Interviewer: The target is a putative restriction endonuclease from Bacteroidota, possibly just one domain: MFFEIFSFLKKHPCKVYSAPFDVRFSRDPAYSKIDSVVQPDISVICDLSKLDDKGCFGAPDLVVEVLSPGNSRVELQNKYELYEEFGVREYWIVHPTDCTVLIYTLVEGKFVPSRLFTSGDVITSTVLPGFVLDLEGVFSQD

The starting design is an 81-residue minibinder: RSEEFRKEFQKELIKFLKENGWKEKKEDDEIIYYNKNGTEVIFDGDRVYIILSNEEDLIFLLKYLIILTVKLTRKEIKKRQ

Where do they meet?

Designer: The binder's second helix lies along a hydrophobic surface that includes the target's Ile42, Val66, Pro96, Phe131 and Val138. Its fourth strand and the following loop sit by target residues 11 to 18. All structures and binding outcomes here are computed, not measured.

Interviewer: Would a mutant with V48S, E55D and K63H be a stronger or weaker candidate?

Designer: Neither; it is predicted to be equivalent. The binder's Ser48 and Asp55 hydrogen-bond to the target's Ser18 and His12, while His63 rests on target Leu133 as lysine does. The starting design remains the running best.

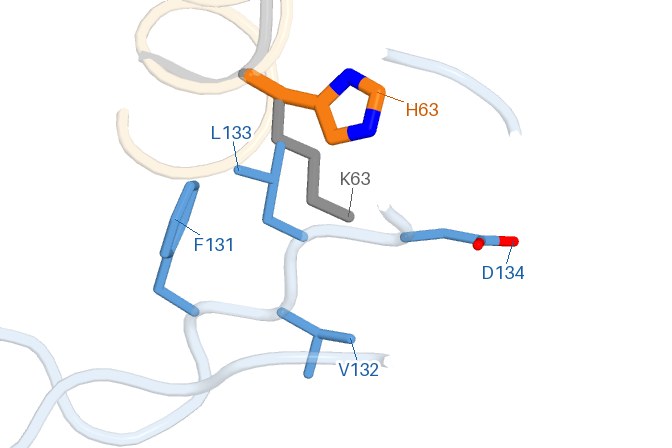
K63H near target Phe131 and Leu133, with the old side chain gray, the new one orange and target residues blue. Dashes in these pictures mark polar contacts in a single prediction; the text follows the consensus of the predictions, so the two can differ.

Interviewer: What is the expected outcome of E55Q alone?

Designer: Likely comparable to the running best. At the start of the second helix, glutamate leans on the target's His12, whereas glutamine only grazes its Leu128.

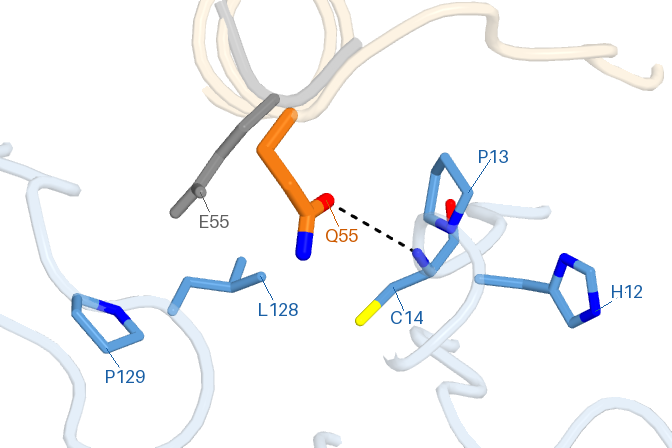
E55Q near target His12 and Leu128.

Interviewer: Can Y49E, E55Q and I67K together out-bind the running best?

Designer: Yes, in the prediction, and all three carry forward. On the binder's strand, Glu49 keeps tyrosine's packing against target Tyr17, adding a hydrogen bond to it and a salt bridge to Lys15. Gln55 now hydrogen-bonds to the target's His12 and Pro129 backbone. Lys67, like isoleucine, touches target Val138, but also bonds to the Gly137 backbone. These polar links may help, though no single change earns the credit.

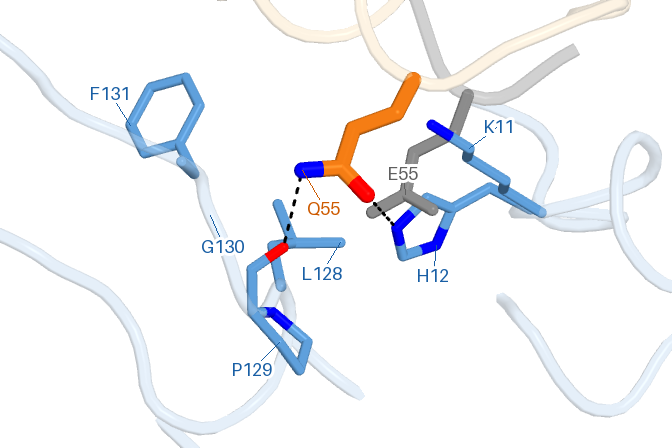
E55Q near target His12 and Pro129.

Interviewer: Does L52A make a stronger or weaker candidate?

Designer: Stronger, the model suggests, so it becomes the running best. Leucine in this binder loop only brushes the target's His12, Cys14 and Val16. Alanine restores a backbone hydrogen bond to His12 that the starting design has, and binder Leu58 reaches target Val16. The smaller side chain probably lets the loop settle closer.

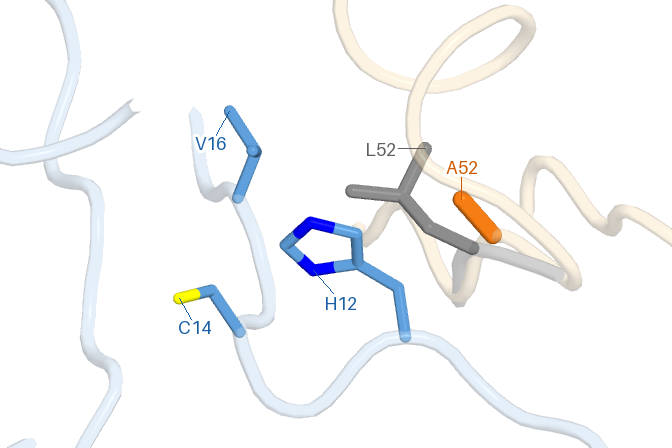
L52A near target His12, Cys14 and Val16.

Interviewer: What is expected of T73I?

Designer: Probably similar binding. This helix position still touches the target's Val66 and Ser68 but loses Pro96, so extra hydrophobic bulk brings no evident benefit.

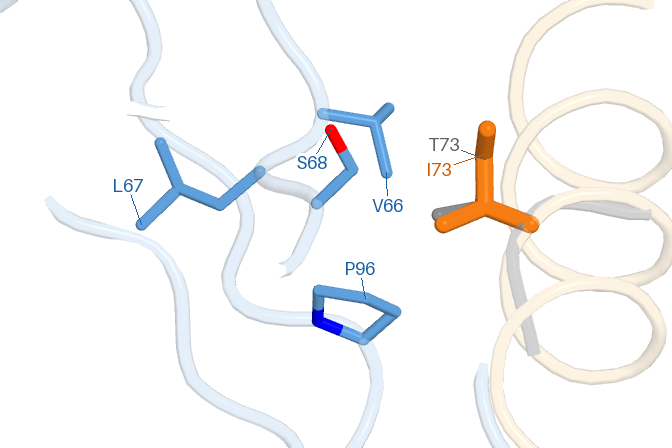
T73I near target Val66, Ser68 and Pro96.

Interviewer: Can L58V, L62I and I66A beat the running best?

Designer: No, they are predicted to fall far short. In the binder's helix, Val58 keeps target Leu128 but loses His12 and Val16. Ile62 retains target Phe131 and adds Val16, while Ala66 gives up isoleucine's packing on Ile42 and Leu133. The binder's Ala52 and Gln55 also lose their bonds to His12. Shorter side chains plausibly leave the hydrophobic surface underfilled.

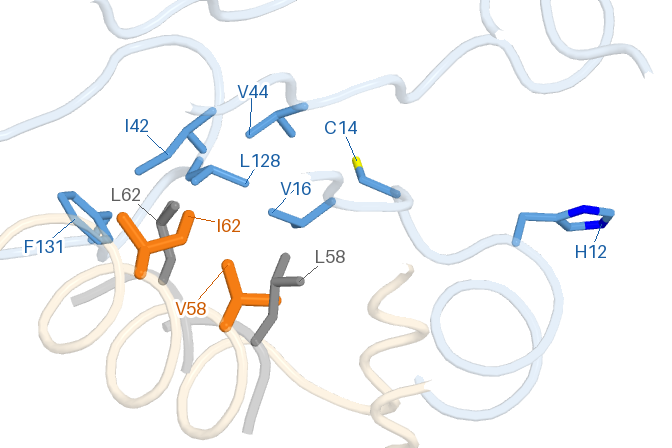
L62I and L58V near target Val16, Leu128 and Phe131.

Interviewer: Stronger or weaker with S53Y, L62Y and K67Q?

Designer: Much weaker, by prediction. The binder's Tyr53 picks up target Pro13, and Tyr62 spreads beyond Phe131 to neighbours including Ile42 and Val44. Gln67 trades lysine's links to target Gly137 and Asp142 for Val138 and Gln141. Despite the added packing, both hydrogen bonds to target His12 disappear, perhaps because the bulky rings displace the binder.

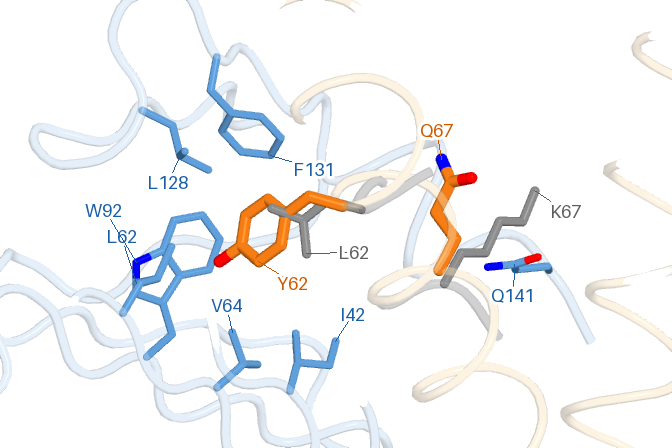
L62Y and K67Q near target Ile42, Phe131 and Gln141.

Interviewer: Give the expected result for E30K, V48T and S53A.

Designer: Likely on a par with the running best. Binder positions 30 and 53 have little or no contact before or after. Thr48 bonds to target Ser18 through its backbone, just as valine does.

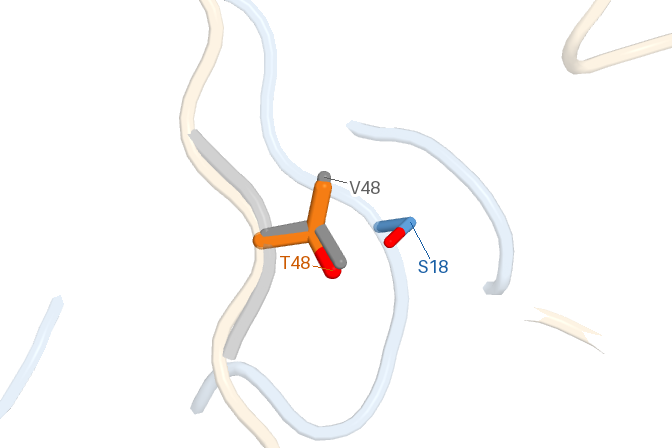
V48T near target Ser18.

Interviewer: Can R74M out-bind the running best?

Designer: No, the prediction is a tie. The binder's arginine hydrogen-bonds to the backbone of target Pro96 and Phe139; methionine merely packs against Pro96. Those bonds appear dispensable.

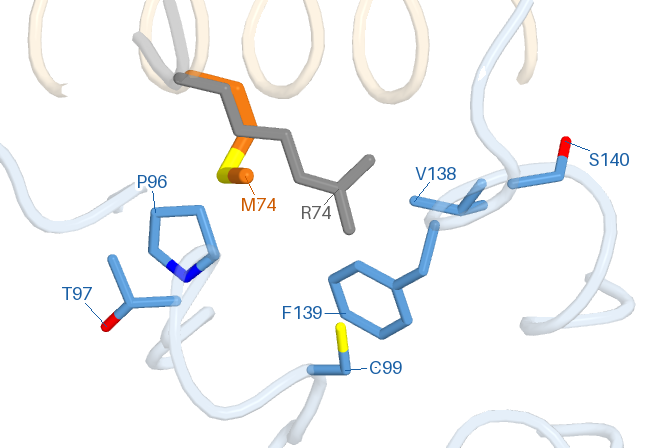
R74M near target Pro96 and Phe139.

Interviewer: Would A52M, R74S and K78L be stronger or weaker?

Designer: Far weaker, the model indicates. The binder's Met52 touches target Val16 but loses the backbone bond to His12, and the bonds from binder Val48 and Gln55 go too. Ser74 gives up arginine's bonds and scarcely reaches target Pro96, while position 78 contributes little either way. Crowding at 52 would fit the L52A result, but this mutant doesn't isolate it.

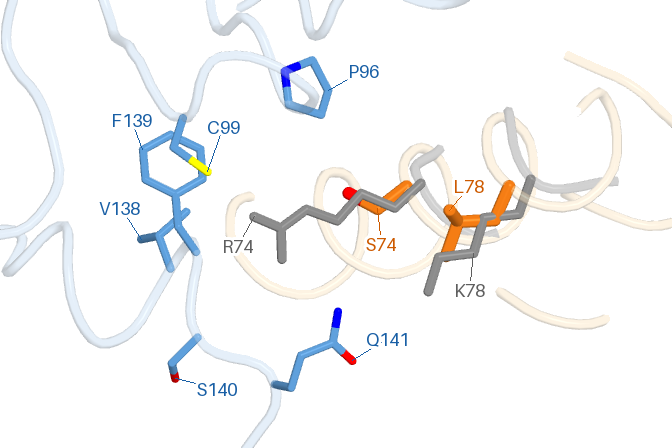
R74S and K78L near target Pro96, Phe139 and Gln141.

Interviewer: What is the outlook for N54Q?

Designer: Binding is expected to be comparable. Either amide in this binder loop only skims the target's His12.

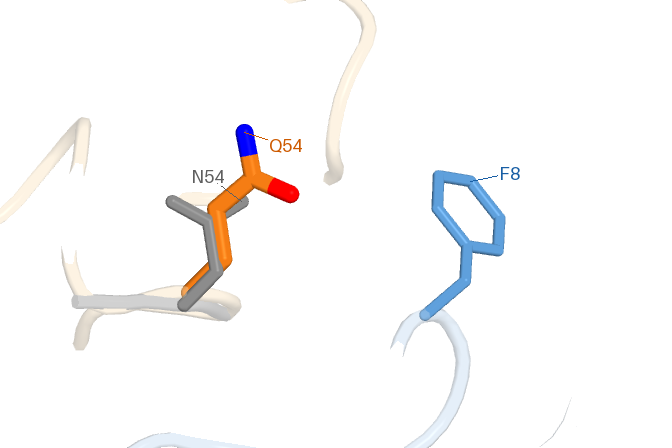
N54Q with target Phe8.

Interviewer: Can R47K overtake the running best?

Designer: No, they are modelled as level. Arginine on the binder's strand lies against the target's aromatic Tyr17 and Phe21, while lysine just grazes Pro20. That packing seems optional.

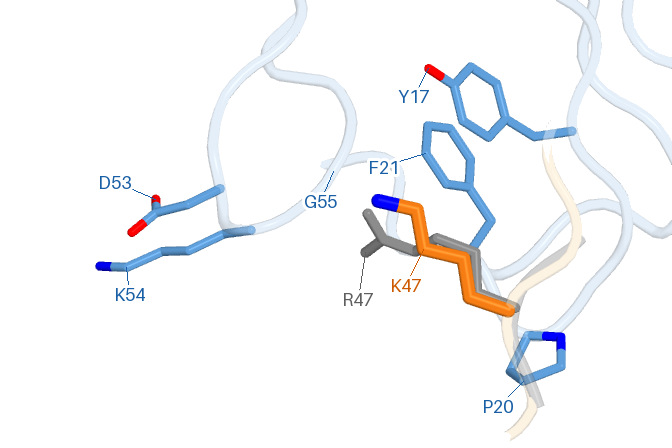
R47K near target Tyr17, Pro20 and Phe21.

Interviewer: Are D46R, I50L and I59V a stronger or weaker combination?

Designer: Weaker, the prediction says. The binder's Arg46 loosens aspartate's contact with target Pro20, and Gln55 stops packing on His12. Yet Leu50 keeps the backbone bond and packing with target Val16, and Val59 still meets Phe131. These modest shifts don't clearly explain the loss.

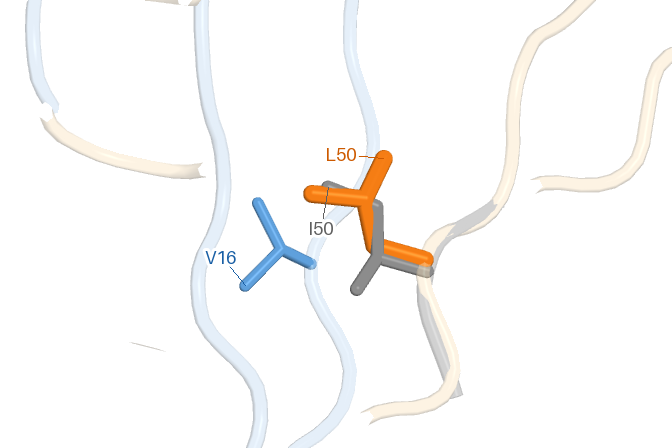
I50L near target Val16.

Interviewer: What outcome is expected for E76Q?

Designer: Likely no real difference. Charged or neutral, this helix residue hardly reaches the target's Ser68 and Pro69.

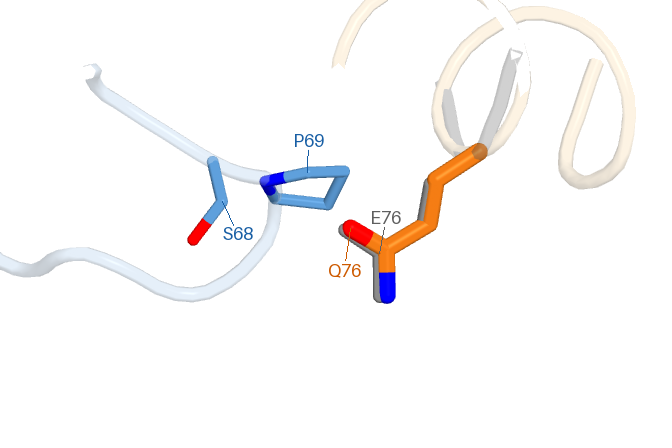
E76Q near target Ser68 and Pro69.

Interviewer: Can D46L outdo the running best?

Designer: No, it is predicted to tie. Leucine in this binder loop rests on target Pro20 as aspartate does, so the charge seems unnecessary.

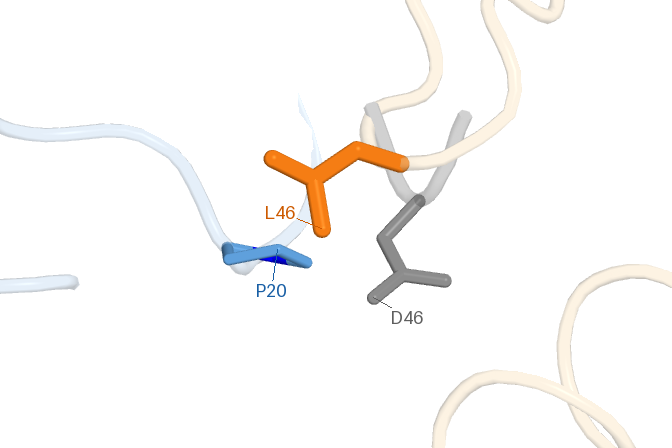
D46L near target Pro20.

Interviewer: Stronger or weaker with R47N, E49V and R74I?

Designer: Neither, as modelled. The binder's Asn47 leaves target Tyr17 and Phe21. Val49 still touches Tyr17 but loses the hydrogen bond and the salt bridge to Lys15. Ile74 replaces arginine's hydrogen bonds with packing on target Pro96 and Gln141. Together, these losses appear tolerable.

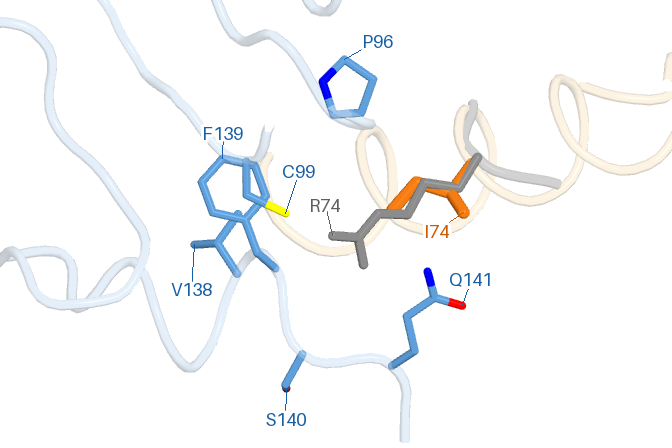
R74I near target Pro96 and Gln141.

Interviewer: What do you expect from R1T, V70F and R74A?

Designer: Comparable predicted binding. The binder's Thr1 drops arginine's links to target Asp41 and Val66, and Ala74 retains only a slight touch on Pro96. Phe70 swaps target Val66 for Cys99 while keeping Pro96, Val138 and Phe139. The ring may fill space vacated by Arg74, though that is only an inference.

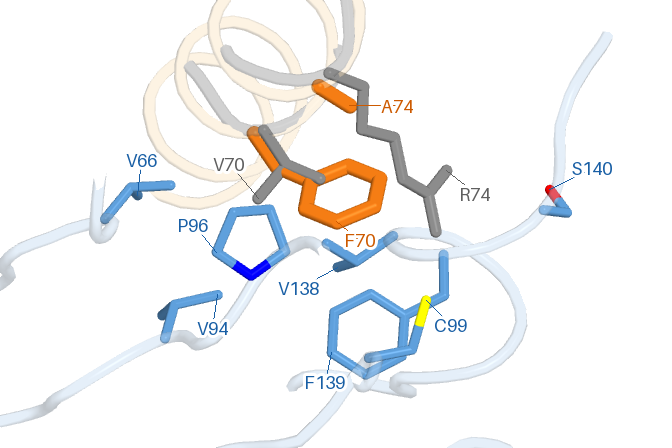
V70F and R74A near target Pro96, Cys99 and Phe139.

Interviewer: Can E49Y, K67I and T73V out-bind the running best?

Designer: No, the computed result is a tie. The binder's Tyr49 and Ile67 give up their salt bridges and hydrogen bonds, returning to packing on target Tyr17 and Val138. Val73 keeps only target Val66. Undoing two earlier changes costs nothing evident here, so their polar contacts don't look essential.

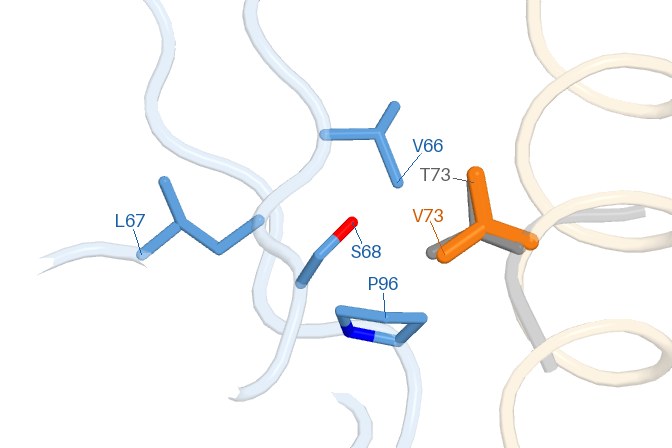
T73V near target Val66, Ser68 and Pro96.

Interviewer: Which design is best overall?

Designer: The one carrying Y49E, L52A, E55Q and I67K, predicted to bind far better than the start, with a confidently modelled interface: RSEEFRKEFQKELIKFLKENGWKEKKEDDEIIYYNKNGTEVIFDGDRVEIIASNQEDLIFLLKYLIKLTVKLTRKEIKKRQ

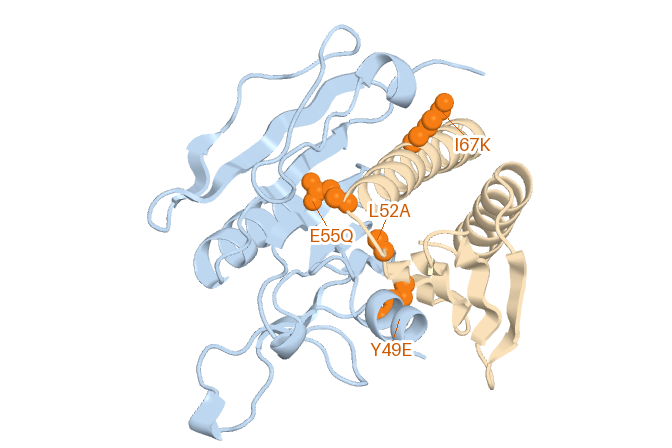
The final complex, with the target pale blue, the binder pale orange and side chains that differ from the start as orange spheres.

Interviewer: So what does this target want from a binder?

Designer: The predictions favor a strand bonded through its backbone at binder positions 48 and 50 to the target's Ser18 and Val16, followed by a small residue at 52. Binder Ala52 and Gln55 hydrogen-bond to target His12, and every mutant with a large predicted drop loses both bonds.

They also favor medium-sized hydrophobic side chains on the helix, the binder's Leu58, Ile59, Leu62 and Ile66, covering the target's Leu128, Phe131, Ile42 and Leu133, with a hydrophobic residue at binder position 70 against target Pro96 and Phe139. Binder Glu49 and Lys67 suit the nearby charges but seem replaceable, and positions 46, 47, 54, 73, 74 and 76 tolerate substitution. Avoid bulk at 52, shrinking 58 and 66, or large rings at 53 and 62, bearing in mind that most of these warnings come from combined changes.